Q: The target is the beta-glucoside-specific PTS transporter subunit IIA from Weissella: MFGFGKKKKELVDDQRVYTVTNGNILPLSDVSDPVFSQGMMGTGYAIEPDEDAKIVSPVYAKVTMVQGHAIGLQRADGLQFLIHIGVDTVNLKGAPFHAEVAEDDIVEPGDELVKVDWGQIAESGLDKTVMVVMPNQQKLGATLKIDDAARTVKATQELGTAER

The starting minibinder is: LEEQLDEVLETVKDPFIRRLARHIKELLKRYKASGYKSVALRRKINQSLFILSFALVNGAEQNAAEAAGGGGAAAANN

Computed backbone of the complex, before any changes:
Amino acid sequence: MFGFGKKKKELVDDQRVYTVTNGNILPLSDVSDPVFSQGMMGTGYAIEPDEDAKIVSPVYAKVTMVQGHAIGLQRADGLQFLIHIGVDTVNLKGAPFHAEVAEDDIVEPGDELVKVDWGQIAESGLDKTVMVVMPNQQKLGATLKIDDAARTVKATQELGTAER
Amino acid sequence: LEEQLDEVLETVKDPFIRRLARHIKELLKRYKASGYKSVALRRKINQSLFILSFALVNGAEQNAAEAAGGGGAAAANN
Repeated sequence: MFGFGKKKKELVDDQRVYTVTNGNILPLSDVSDPVFSQGMMGTGYAIEPDEDAKIVSPVYAKVTMVQGHAIGLQRADGLQFLIHIGVDTVNLKGAPFHAEVAEDDIVEPGDELVKVDWGQIAESGLDKTVMVVMPNQQKLGATLKIDDAARTVKATQELGTAER
Repeated sequence: LEEQLDEVLETVKDPFIRRLARHIKELLKRYKASGYKSVALRRKINQSLFILSFALVNGAEQNAAEAAGGGGAAAANN
């Protein structure tokens, strides 16, 4: 059942931030939902995903929450990230989302977090935009230093840093 | 729900959480004015409540870590 020699992951202390998926990156201020666009969840970025895009970790982190449309991550320094897939997609009750990780897993940039059935989201008429934010940014005094100018990006592309 | 949001506004100091709680109260006001019929407002309320509950858990975890290094409770999941 449980095998010896399974990979032991330790949480890497690294402040670099990468793209969460492939598509068209844009400033968080340009998304349609005011909770995100007005900075109520801290700063971050958004990506309009390509068809069949994969959602990967944007940071070295421990997984702290897996809730269908949303994945919570925490870096070694305590800075938390929330990956929110789509707008209002909590209302789909997890149906399009199939987690590839569990709470307490250790992840690195590029590790797949969740498989998304983009067709189900499209059939619901909901916005597919993926948002990455730092809910405890202000409490920790963290500063996001990334290039989020609107452009095409690939998943796991280095964007910059979130410095504590 | 409104009582729980009022309790958040009475007890929580984080300006982000307070702004979010006020936002949800405004959505509820508009939803009531629609006769509880607006699907769009219901969807926004559901999303904003999810976000609030996540933010409250983060705040509890951070406070516990500063005091003792323990994990926080899921108090926001009412």

How does it sit?

A: Binder helix 2 lies over target V35 and M40. On helix 3, F50, I51 and F54 cover a largely hydrophobic surface that includes target F36, M41, M65 and L82. Polar contacts flank them, with target D33, D88 and N91 at one end and Q80 and K139 at the other. These structures and every effect on binding come from computation, not experiment.

Q: The first candidate makes the binder substitutions F16→N and N58→Y. What happens?

A: The pair is predicted to strengthen binding greatly and becomes the current lead. N16 keeps the contact with target M40 but gives up G42 and Q138. Y58 rests against target Q80 without the old hydrogen bond, and binder E66 gains a salt bridge to target K139. These contacts don't readily explain so large a gain, and neither substitution can be credited alone.

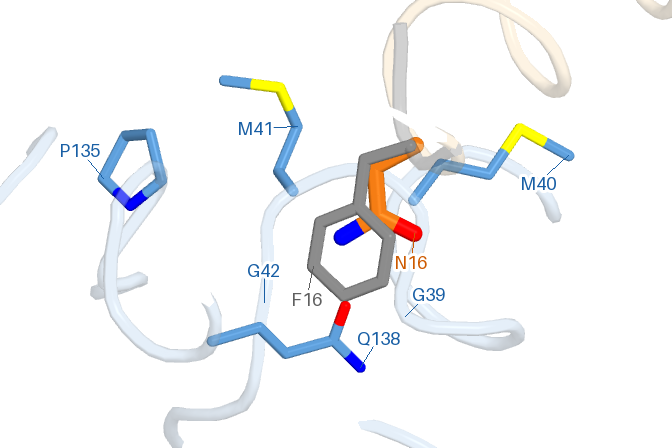
F16→N, with the old side chain gray and the new one orange, near target M40, G42 and Q138 in blue. Only one of the repeated predictions is pictured each time, with dashes for its possible hydrogen bonds; the text follows the consensus of the predictions, so the two can differ.

Q: What about Y58→V on that lead?

A: It is predicted to stabilize the complex and is carried forward. Valine still touches target Q80 and adds P135 and N136, while binder A55 now meets target M41. A compact nonpolar side chain seems to fit here more closely than a large ring.

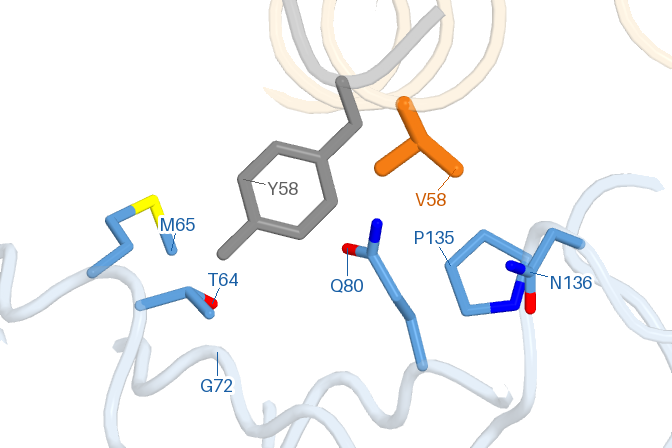
Y58→V beside target Q80, P135 and N136.

Q: And H23→V with K44→R?

A: The predicted effect is neutral, so the lead stays. H23 touches target P34, V35 and M40, whereas valine reaches only M40. Arginine preserves lysine's salt bridges to target D33 and D88, suggesting that either positive side chain suits this acidic pair.

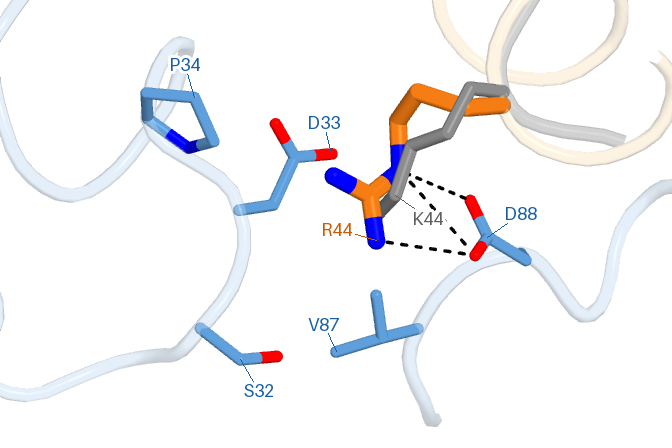
K44→R beside target D33 and D88.

Q: How do N46→S and Q47→Y fare?

A: They are predicted to weaken binding greatly and are dropped. The shorter serine loses the hydrogen bond to target N91. Tyrosine still bonds to target D33 and adds contact with F36 and V87, but lacks glutamine's bond to the D88 backbone. Lost hydrogen bonding or crowding by the ring could be responsible.

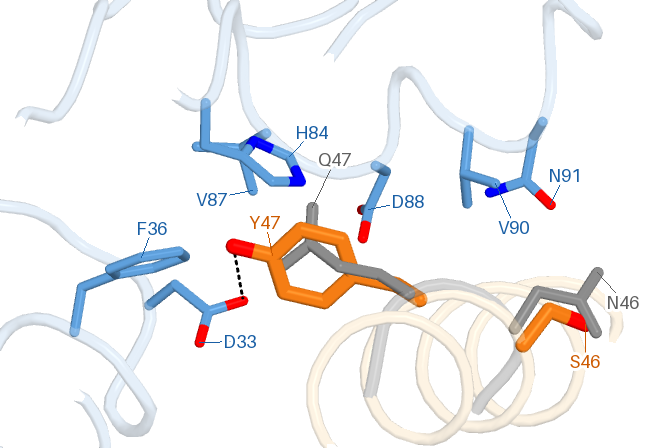
Q47→Y and N46→S among target D33, F36, D88 and N91.

Q: What do L20→D and F54→S do?

A: This candidate is far inferior by the score. In the lead, L20 lies against target V35 and M40, and F54 against target M41, M65, L82 and P135. The altered binder cannot be placed reliably, so its contacts are unknown. Polar groups probably cover these greasy patches poorly, though each substitution's share is unclear.

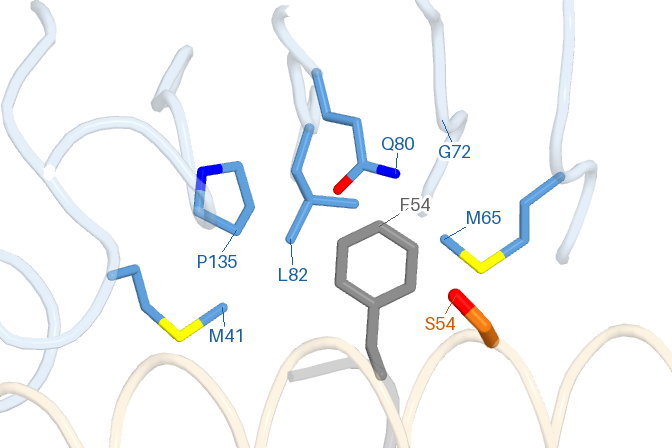
F54→S near target M41, M65, L82 and P135.

Q: And L20→Y with Q47→N?

A: The predicted effect is strongly negative. Tyrosine retains leucine's contacts with target V35 and M40. Asparagine keeps the bond to target D33 but loses H84 and the D88 backbone bond. Binder H23 also parts from target M40, and binder R43 from target D88. The bulkier residue at 20 may displace its neighbours, but the pairing leaves that uncertain.

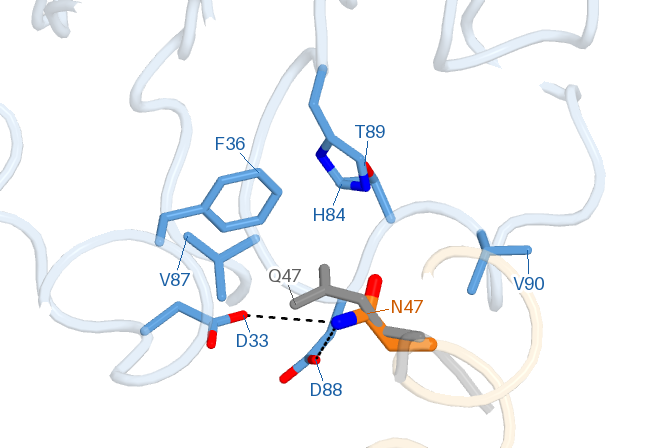
Q47→N near target D33, H84 and D88.

Q: How does H23→F with Q47→M compare?

A: It is level with the lead by the score and isn't kept. Phenylalanine holds target P34 and V35 but leaves M40. Methionine gives up glutamine's hydrogen bonds and adds contact with target F36 and V87, so packing may compensate for those bonds.

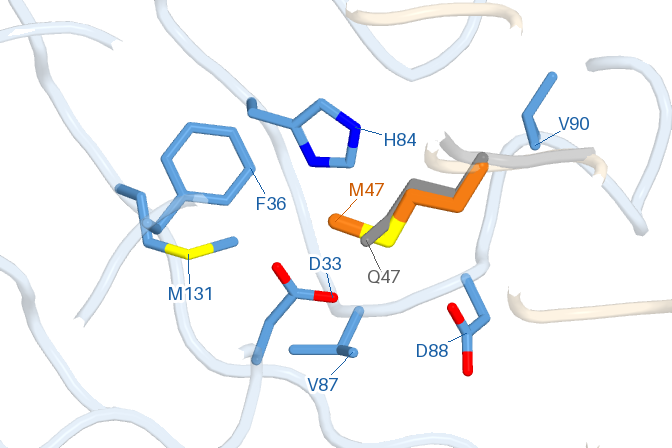
Q47→M among target D33, F36, H84, V87 and D88.

Q: What comes of I51→L and G59→D?

A: They are predicted to strengthen binding, and this candidate becomes the current lead. Leucine meets the same target residues as isoleucine: V35, F36 and M41. Where glycine only grazes target K139, aspartate forms a salt bridge. Binder F54 loses target M41, and binder V58 loses target P135. The new charge pair plausibly explains the gain, although leucine's shape may contribute.

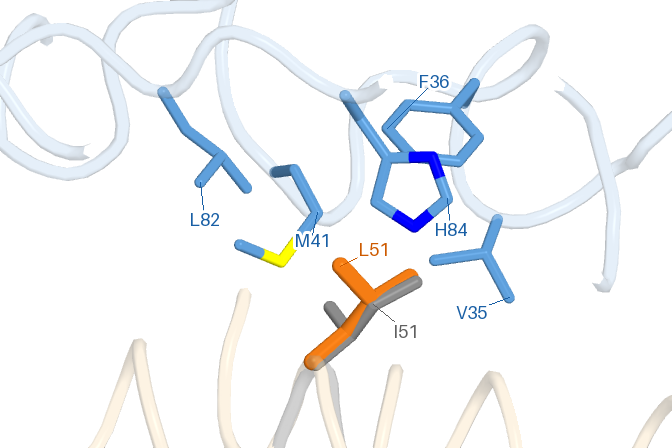
I51→L against target V35, F36 and M41.

Q: What about L51→F with E66→D?

A: The pair is predicted to destabilize the complex. Phenylalanine extends leucine's contacts to target L82 and H84, but binder L20, H23 and Q47 lose target M40, V35 and H84, respectively. Either acid at 66 hardly reaches target K139. The ring may be too large, gaining contacts at its neighbours' expense.

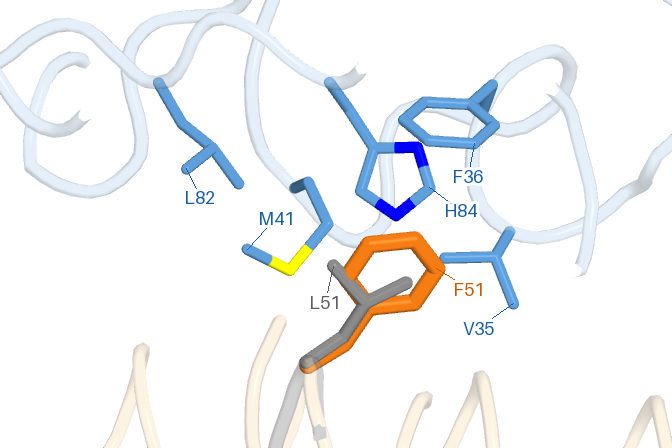
L51→F among target V35, F36, M41, L82 and H84.

Q: And R43→Y with Q47→S?

A: Predicted binding is about the same, and the lead stands. Tyrosine loses target D88 but keeps L126 and the hydrogen bond to N91, which comes from the binder's backbone and so needs no particular side chain. Serine bonds to target D88 while relinquishing D33 and H84.

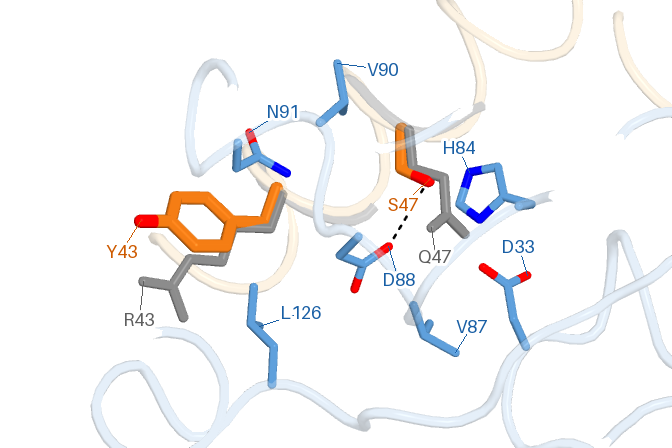
Q47→S and R43→Y near target D33, D88, N91 and L126.

Q: What does A55→L do alone?

A: Its predicted effect is negligible, so alanine stays. Leucine adds target P135 to the existing M41 contact. There appears to be room for it, but no reward for filling that room.

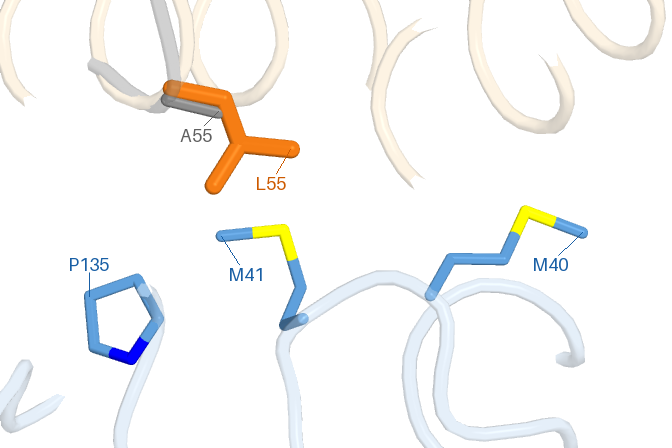
A55→L beside target M40, M41 and P135.

Q: How about K44→L and F50→D?

A: The predicted effect is negative. Leucine cannot make lysine's salt bridges to target D33 and D88. F50 spans target M65, Q67, H69, A70, H84 and V90, while aspartate hydrogen-bonds to Q67 and H69 and otherwise touches only V90. The new bonds apparently fail to repay the combined loss of charge pairing and aromatic coverage.

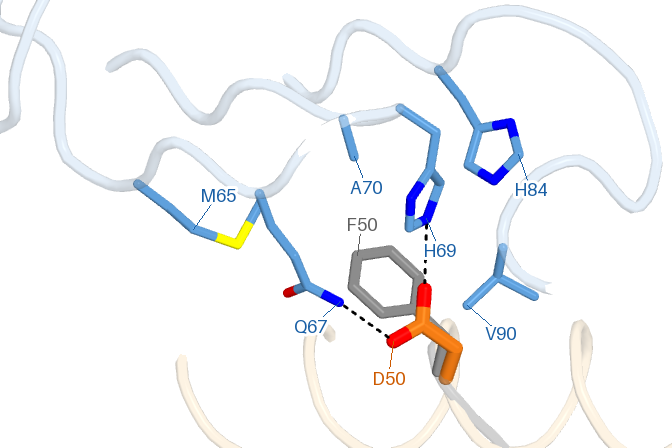
F50→D among target M65, Q67, H69 and V90.

Q: What if H23→F is paired with Q47→N?

A: The candidate roughly ties with the lead by the score and doesn't replace it. F23 keeps histidine's contacts with target P34, V35 and M40. N47 exchanges the bonds to target D33 and D88 for bonds to H84 and the backbone of T89 and V90. This tolerance points toward L20→Y as the trouble in the earlier asparagine candidate, although the lead has since changed.

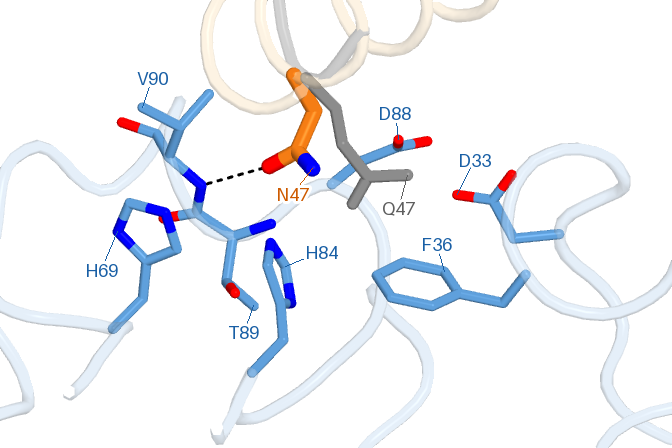
Q47→N near target H84, D88, T89 and V90.

Q: And N16→E with A55→W?

A: That candidate is inferior by the score. Asparagine sits against target M40, whereas glutamate only skims G39, M40 and Q138. Tryptophan spreads from target M41 onto M40 and P135, and binder E66 gains a salt bridge to target K139. The added contacts don't explain the decline; charge at 16 or excess bulk at 55 might.

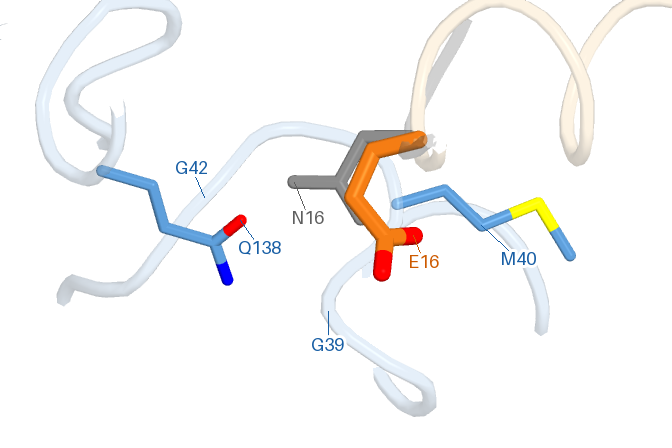
N16→E near target G39, M40 and Q138.

Q: What is the effect of R19→I?

A: The complex is predicted to be about as stable, and arginine stays. Isoleucine keeps the contact with target M40 but loses the hydrogen bond to the Q38 backbone, which suggests that bond contributes little.

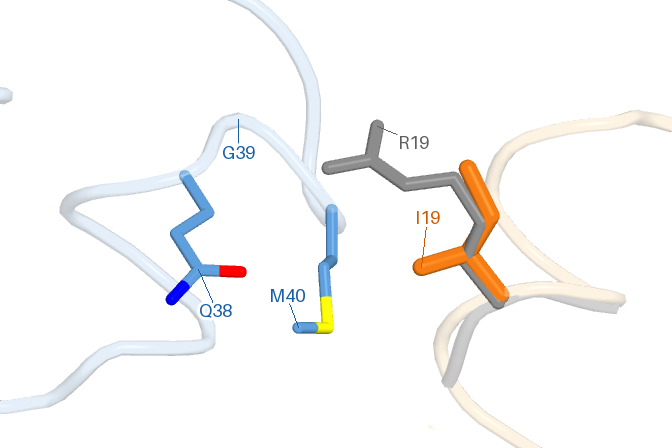
R19→I beside target Q38, G39 and M40.

Q: And Q47→T?

A: It makes no appreciable predicted difference and isn't adopted. Threonine hydrogen-bonds to target D88 without reaching D33 or H84 as glutamine does. A small polar residue seems sufficient here.

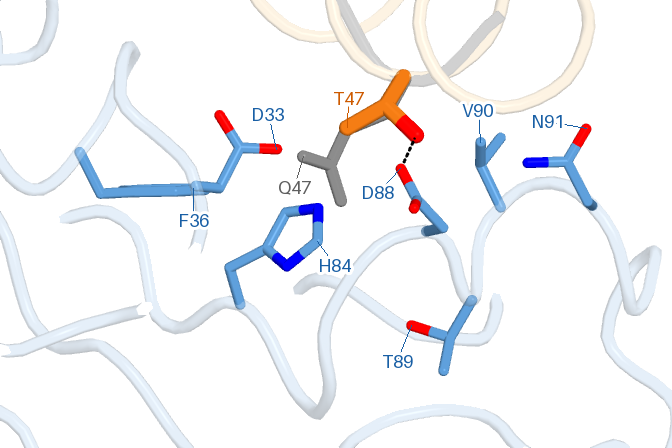
Q47→T near target D33, H84 and D88.

Q: Which design is best overall?

A: The one carrying F16→N, I51→L, N58→V and G59→D, which is predicted to bind far more strongly than the start and has a confidently modelled interface: LEEQLDEVLETVKDPNIRRLARHIKELLKRYKASGYKSVALRRKINQSLFLLSFALVVDAEQNAAEAAGGGGAAAANN

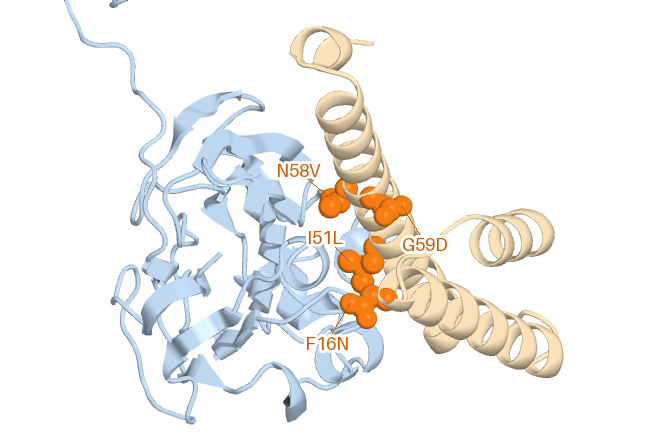
The whole final complex, with the target pale blue, the binder pale orange and the side chains that differ from the start as orange spheres.

Q: What does this target want from a binder?

A: The predictions favor a hydrophobic centre: binder L20 against target V35 and M40, L51 against target V35, F36 and M41, and the rings of F50 and F54 around target M65. Beside them, compact V58 suits target Q80 and N136, the only gain traced to a single substitution.

At the edges, they favor a positive residue at binder 44 for target D33 and D88, an acid at 59 for target K139, and N46 bonding to target N91. Binder positions 19, 23, 43 and 47 accept some variety.

They disfavor candidates with small polar or charged residues at 20, 50 or 54, or large rings at 20, 47, 51 or 55, though those warnings all rest on paired substitutions.